Review of a nanobody against a Deltaproteobacteria ATPase

The starting design is a 124-residue nanobody directed at an ATPase, or possibly one domain of it, from a Deltaproteobacteria bacterium. Structures and outcomes here are all computed, so every statement about binding rests on prediction, not measurement.

Target sequence: MRQDRNIKEKGHDPYDEGRKYSEGTYCPDCGAVYQQGRWVWPEKAVKDGEPLFCPACRRIRDDFPAGEVLFTGTYLENHGKEVLNLIQNIIDGAKERTPLKKVIELKQNRGEILVRLTDDHLARQIGDAVYRAYSGDLELKYSDEEKFVRLYWHRDE

Starting nanobody: QVQLVESGGSLVQPGGSLRLSCAASGRGVFNYDMGWFRQAPGKEREFVAAINWSGSKTNYADSAKGRFTLSRDNTKNTVYLQMNSLKPDDTAVYYCAAIRGGNYRADVAYVAYWGQGTQVTVSS

The predicted pose of the binder on its target:
């Protein structure tokens, strides 16, 4: 069963300052470049523009996620590898498409996987994909005070 | 800051095998592609192999194809280079690299962090 709780209007995103970056601004941590209104992966390394950390790398430096997904249950004791592989494939595709979708932490223990992310949509995508592939119970909680989503997935057996 | 610690370098005979490991730690470690470069005495540092974050895509230098296999384990933040059929020309210091850009790029210009290096020597 899937339940969405506390889904409301977006809260304030402290890393979306509403400002525009100059063309060619580059992130010293990840190498992303701001071009035509977006942070992108450049074809060549850029060192000529203004250095400024991108929003995702700022979140990483502050240890301040925009989304978290916690997977629990005995199902993971025997199927944790396949669930983890699905999670990693989704993250890999997202990271390739945009520099702003990054991982803050990925942790696996017996019966548990925790993923902390710089992007709330990626967290929702991961939770939805695992639910679609492996069923279980999925709950989503959104914080009104911050742009932050937390998903809980649980399955025994 | 990301820290990279290599291990596994050794003296081996031609035709032998070695497995190099690179343990990564620090802020942002989950977001780099990883790779290996090497530097023989009197030569420039050259690309050997790179692997994207998930481990689903790899890129090998021509000199490594068919002999070397790169893999990674994100739950341990460790990258492994299995080197088989080693030749004297493979003698070098091997450096682990954390690579910017979201693609497993093979250019030193994209390397954000280097390890300290581990010596591999292939001689009879």
């Amino acid at each position: 069963m899937r339940q969405d709780r506390n889904i409301k209007e977006k809260g304030h995103d402290p890393y979306d300052e509403g400002r525009k970056y100059s063309e060619g601004t580059y992130c010293p941590d990840c190498g992303a470049v701001y071009q035509q209104g977006r942070w992108v992966w450049p074809e060549k390394a850029v060192k000529d523009g203004e250095p400024l950390f991108c929003p995702a790398c700022r979140r990483i430096r502050d240890d301040f996620p925009a989304g978290e997904v916690l997977f629990t249950g005995t199902y993971l004791e025997n199927h944790g590898k396949e669930v983890l592989n699905l999670i990693q494939n989704i993250i890999d595709g997202a990271k390739e498409r945009t520099p702003l979708k990054k991982v803050i932490e990925l942790k696996q223990n017996r019966g548990e996987i925790l993923v902390r992310l710089t992007d709330d949509h990626l967290a929702r995508q991961i939770g939805d994909a695992v639910y679609r592939a492996y069923s279980g119970d999925l709950e989503l909680k959104y914080s009104d005070e911050e742009k932050f989503v937390r998903l809980y997935w649980h399955r025994d057996e | 800051q990301v820290q990279l610690v290599e291990s596994g370098g050794s003296l081996v005979q031609p035709g032998g095998s070695l497995r190099l490991s690179c343990a990564a730690s620090g802020r942002g470690v989950f977001n780099y592609d990883m790779g290996w470069f090497r530097q023989a005495p009197g030569k420039e540092r050259e690309f050997v192999a790179a692997i994207n974050w998930s481990g689903s895509k790899t890129n090998y230098a021509d000199s490594a194809k068919g002999r070397f296999t790169l893999s990674r384990d994100n739950t341990k933040n460790t990258v492994y280079l299995q080197m088989n059929s080693l030749k004297p020309d493979d003698t070098a210091v091997y450096y682990c690299a954390a690579i910017r850009g979201g693609n497993y790029r093979a250019d030193v210009a994209y390397v954000a962090y280097w390890g300290q290096g581990t010596q591999v020597t292939v001689s009879s």

Numbering is sequential along each chain, not by an antibody scheme. The nanobody's CDR2 lies against a target helix carrying Gln88, Asp92 and Glu96. CDR1 covers the target's Val103 to Leu106 and reaches Ile60 and Arg61, while CDR3 meets target loops around Cys30 and from Pro42 to Ala45. Each mutant is made from, and compared with, the best design so far, called the reference. Mutations are always in the nanobody.

1. Asn52 to Thr changes a CDR2 residue that hydrogen-bonds to the target's Asp92. Carrying it, the nanobody is predicted to bind more weakly than the reference, and the mutant is set aside. No reliable complex emerges. The shorter, branched threonine may be unable to reach the carboxylate as the amide does.

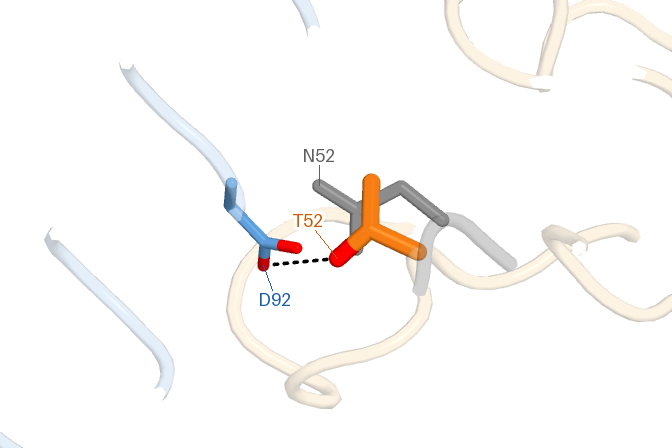
Asn52 to Thr beside the target's Asp92, with the old side chain gray, the new one orange and target residues blue. Here and below, any dashes link polar atoms that lie close in one sampled model; the description keeps to bonds found in a majority of the models.

2. Ser54 to His replaces a CDR2 serine that rests against the target's Gln88 and Asp92 and hydrogen-bonds to the latter. Predicted binding is far looser, so serine stays. The mutant has no dependable placement, which suggests that a ring is too bulky this close to the helix.

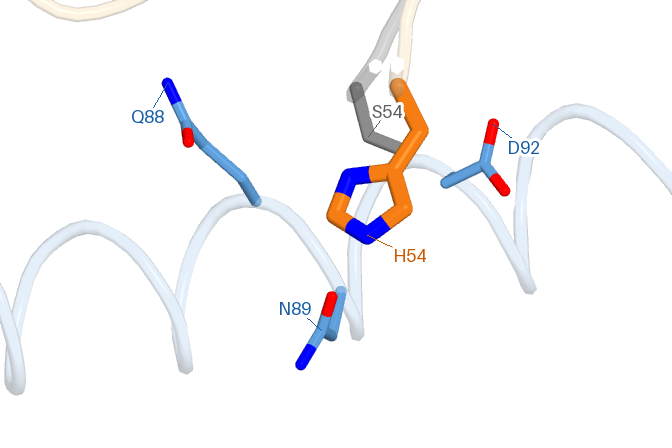
Ser54 to His with the target's Gln88, Asn89 and Asp92.

3. Gly101 to Val adds a side chain in CDR3, where the glycine shares a backbone hydrogen bond with the target's Cys30. This mutant is expected to bind about as tightly as the reference and is not adopted. Valine lies against the target's Trp41, but the Cys30 bond goes, as does one from the nanobody's Tyr110 to the target's Lys44. New hydrophobic contact may roughly offset the lost bonds.

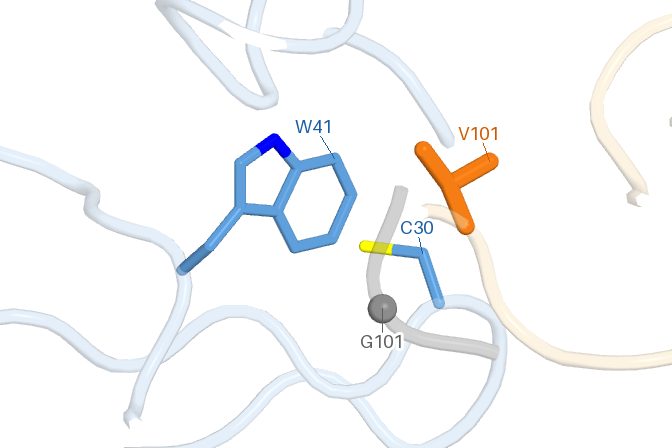
Gly101 to Val with the target's Cys30 and Trp41.

4. Arg27 to Gly removes a CDR1 side chain lying on the target's Ile60 and Arg61, and Ser54 to Lys replaces the hydroxyl bonded to the target's Asp92. The pair hurts predicted binding severely and is dropped. No convincing pose remains. Lysine could in principle pair with the aspartate, but like histidine it may be too large here, although the missing arginine could also be responsible.

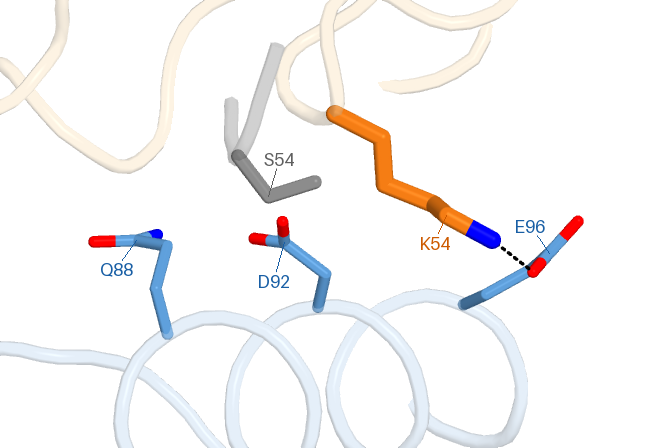
Ser54 to Lys with the target's Gln88, Asp92 and Glu96.

5. Phe30 to Glu replaces a CDR1 ring that contacts the target's Val103, Glu105 and Leu106, at a position whose backbone bonds to Lys95. Lys57 to Tyr removes CDR2's salt bridge with the target's Glu96. With both, the nanobody is predicted to be a far weaker binder, and neither is kept. Its placement is uncertain. A carboxylate on a partly hydrophobic patch and a lost charge pair are both plausible causes.

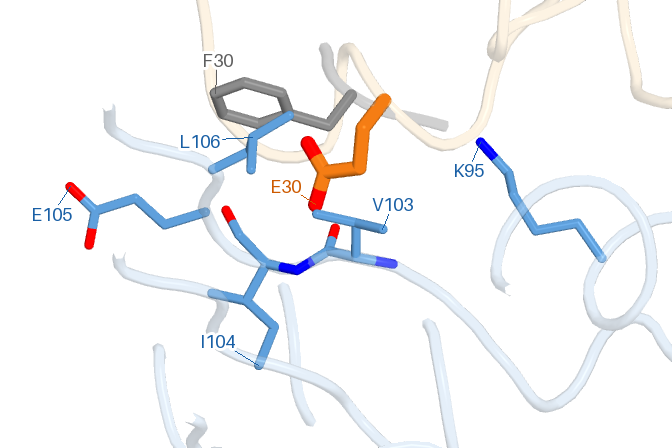
Phe30 to Glu, laid onto the reference pose, with the target's Lys95 and Val103 to Leu106.

6. Arg105 to Asp and Ala109 to Tyr both fall in CDR3. The arginine hydrogen-bonds to the backbone of the target's Pro42 and Glu43, while the alanine only grazes Ala45. Modelled binding is looser, and the reference stands. The complex is poorly defined. Aspartate cannot donate hydrogen bonds to backbone carbonyls, and tyrosine may crowd the loop, but their effects cannot be separated.

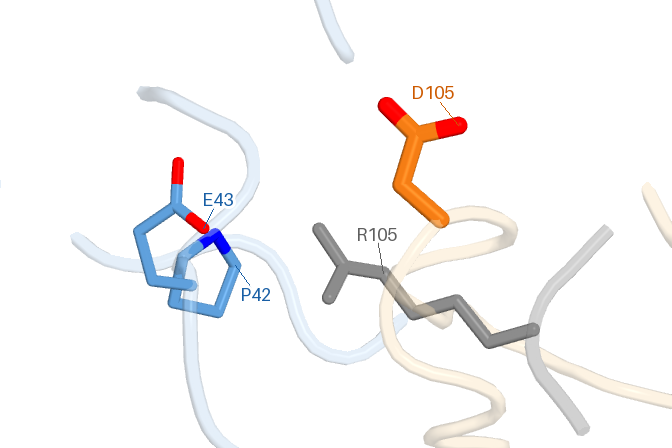
Arg105 to Asp, laid onto the reference pose, with the target's Pro42 and Glu43.

7. Phe30 to Tyr adds a hydroxyl to the ring lying on the target's Val103, Glu105 and Leu106. The mutant is predicted to bind more tightly and becomes the reference. Tyrosine keeps the earlier contacts, also touches the target's Ile104 and hydrogen-bonds to the backbone of Leu106. The gain probably comes from reaching the strand's backbone while preserving the ring's fit.

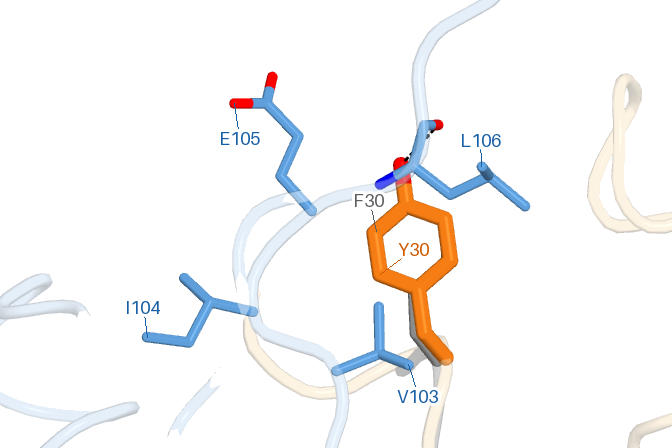
Phe30 to Tyr with the target's Val103 to Leu106.

8. Arg27 to Gln alters the residue that touches the target's Ile60 and Arg61 and now bonds to the Ile60 backbone. Trp53 to His shrinks a CDR2 ring nestled among the target's Gln88, Ile91, Lys95 and Leu106. The change greatly harms computed binding and is discarded. No trustworthy pose is found. Histidine probably covers this largely nonpolar surface poorly, though losing the arginine may contribute.

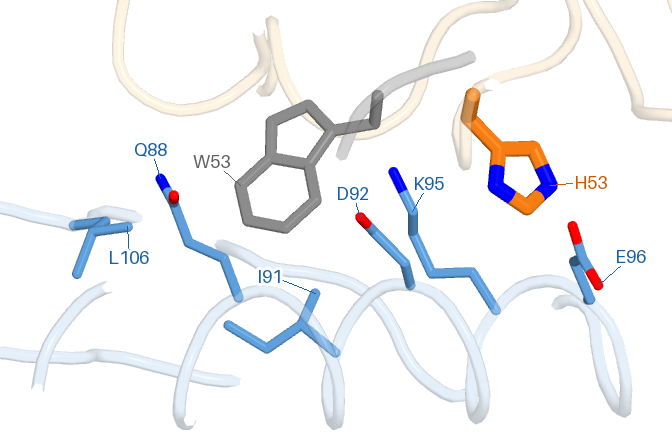
Trp53 to His with the target's Gln88, Ile91, Asp92, Lys95, Glu96 and Leu106.

9. Arg27 to Ser shortens the same CDR1 side chain by the target's Ile60, and Ser56 to Gly removes a CDR2 hydrogen bond to the target's Asp92. Carrying both, the nanobody is expected to be a weaker binder, so the reference is unchanged. Neither new residue holds a lasting contact. The nanobody's Ser54 gains a bond to the target's Asn89, but its Arg100 loses one to Pro28 and its Asp33 comes near the like-charged Asp92. The losses appear to outweigh the gains.

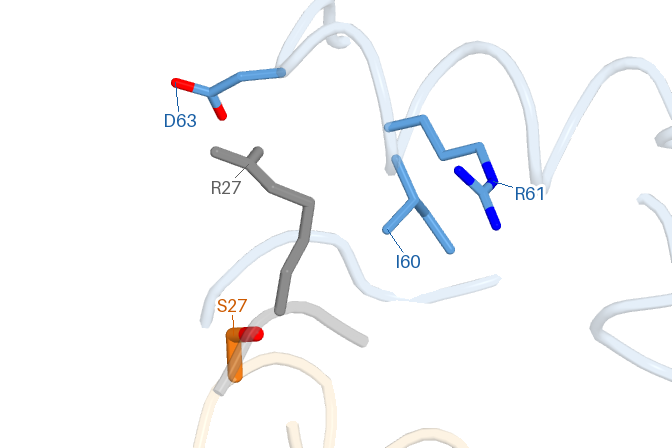
Arg27 to Ser with the target's Ile60, Arg61 and Asp63.

10. Lys57 to Arg swaps the positive partner of the target's Glu96. Tyr110 to Gly removes a CDR3 ring that touches the target's Ala45 and bonds to its backbone. Predicted binding matches the reference, and the mutant is not carried forward. Arginine preserves the salt bridge, glycine makes no persistent contact, and the nanobody's Arg27 gains a salt bridge with the target's Asp63. The tyrosine may be dispensable, or its loss may be compensated.

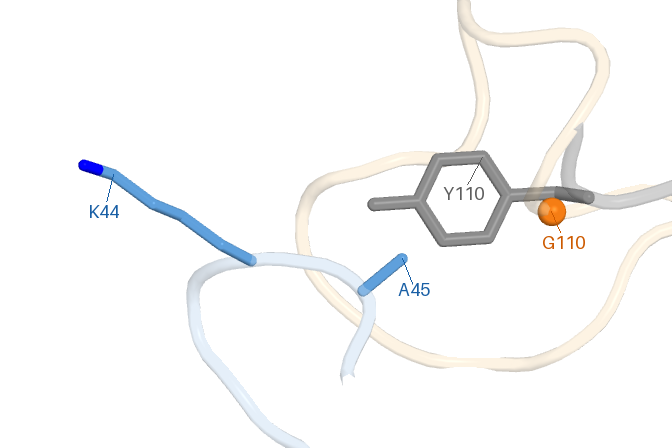
Tyr110 to Gly with the target's Lys44 and Ala45.

11. Arg27 to Glu reverses the charge beside the target's Ile60 and Arg61, and Tyr30 to Trp enlarges the ring on the target's Val103 to Leu106. The mutant is modelled as binding far less tightly and is dropped. It has no settled pose. Glutamate may be repelled by the target's nearby Asp63, tryptophan may not fit, or both.

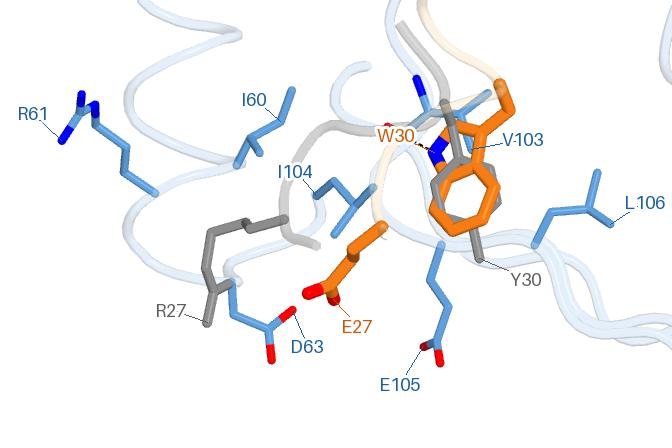
Tyr30 to Trp and Arg27 to Glu with the target's Ile60, Arg61, Asp63 and Val103 to Leu106.

12. Val108 to Ala trims a CDR3 residue with no regular target contact, and Tyr110 to Phe removes the hydroxyl from the ring on the target's Ala45. Together they help predicted binding, and this mutant becomes the reference. Phenylalanine lies against the target's Lys44 and Ala45 without the hydrogen bond, while the new alanine stays clear. Better ring seating or a subtly reshaped loop could explain the gain, but neither mutation is tested alone.

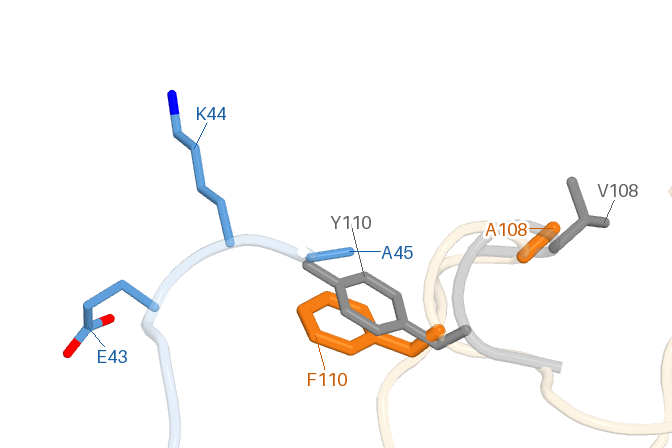
Tyr110 to Phe and Val108 to Ala with the target's Glu43, Lys44 and Ala45.

13. Tyr30 to Phe restores the original ring on the target's Val103 to Leu106. Asn103 to Val changes a CDR3 residue that does not consistently touch the target. With both, the nanobody is predicted to be a stronger binder, and it takes over as the reference. Phe30 keeps its backbone bond to the target's Lys95, but its ring contacts only Leu106, and the new valine makes no stable contact. The nanobody's Arg27 shifts toward the target's Asp63 and Arg116, and its Tyr32 trades a bond to Asp29 for one to Lys95. These contacts do not clearly explain the gain. Since tyrosine beats phenylalanine in mutant 7, the valine may act indirectly through loop shape.

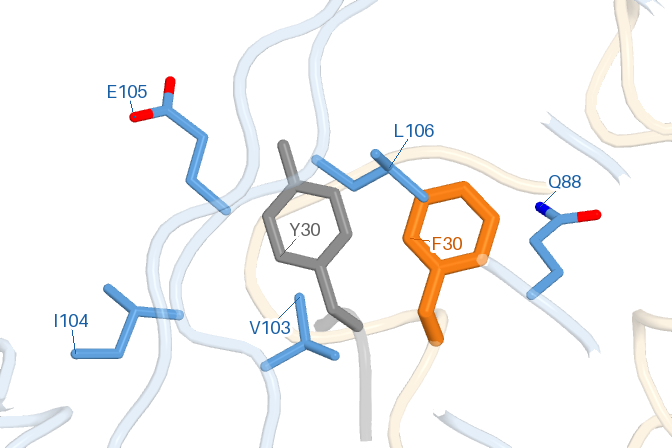
Tyr30 to Phe with the target's Gln88 and Val103 to Leu106.

14. Ser56 to Arg lengthens a CDR2 residue that now only brushes the target's Asn89. Computed binding is far looser, and serine is retained. Yet arginine hydrogen-bonds to the target's Asn85 and Asn89 and forms a salt bridge with Asp92. Elsewhere, the nanobody's Tyr32 returns from the target's Lys95 to Asp29. The added bonds leave the loss unexplained, though accommodating the long side chain may displace the nanobody.

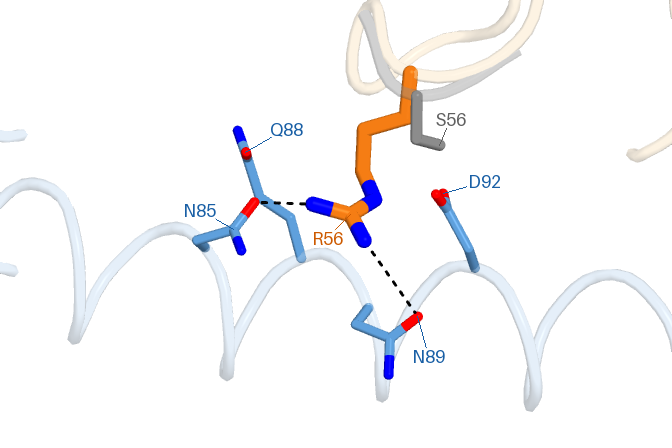
Ser56 to Arg, with the reference laid onto the new pose, beside the target's Asn85, Gln88, Asn89 and Asp92.

15. Phe30 to Val removes the ring on the target's Leu106, and Lys57 to His replaces the salt-bridge partner of the target's Glu96. The mutant is predicted to bind far less tightly and is not kept. No credible complex forms in the model. Valine may be too short to reach the strand, and mostly neutral histidine is a poor substitute for lysine. Either could account for the loss.

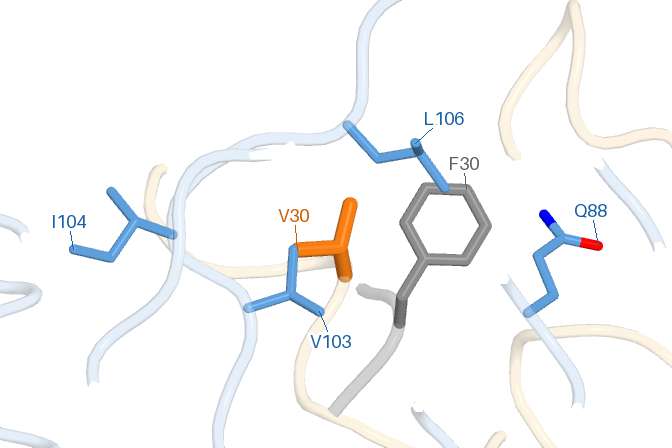
Phe30 to Val with the target's Gln88, Val103, Ile104 and Leu106.

The best design overall is mutant 13, which has a confidently modelled interface and is predicted to bind far better than the start. It differs from the start only by Asn103 to Val, Val108 to Ala and Tyr110 to Phe, all in CDR3.

Final nanobody: QVQLVESGGSLVQPGGSLRLSCAASGRGVFNYDMGWFRQAPGKEREFVAAINWSGSKTNYADSAKGRFTLSRDNTKNTVYLQMNSLKPDDTAVYYCAAIRGGVYRADAAFVAYWGQGTQVTVSS

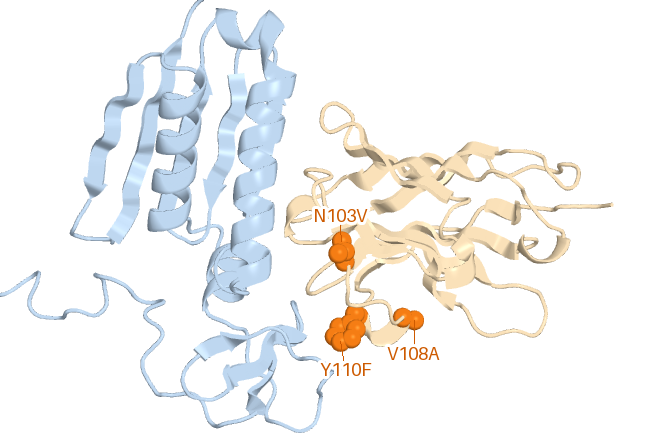
The whole final complex, with the target pale blue, the nanobody pale orange and the side chains that differ from the start as orange spheres.

For this target, the predictions favor a close, polar fit of CDR2 against the helix around Asp92, with Asn52 and small serines at nanobody positions 54 and 56. They also favor keeping Trp53, a Lys or Arg at 57 facing the target's Glu96, and a Phe or Tyr at 30 on the target's Leu106. Arg27 near the target's Asp63 and Arg105 on the backbone around the target's Pro42 look worth preserving. The evidence for Trp53, position 57 and these two arginines comes only from paired mutations.

CDR3 appears to offer the most room for change, and the predictions favor Val103, Ala108 and Phe110 there as a set. They argue against bulk at nanobody positions 54 and 56, even where it adds bonds, and more tentatively against acidic residues at 27, 30 or 105 and against Trp or Val at 30.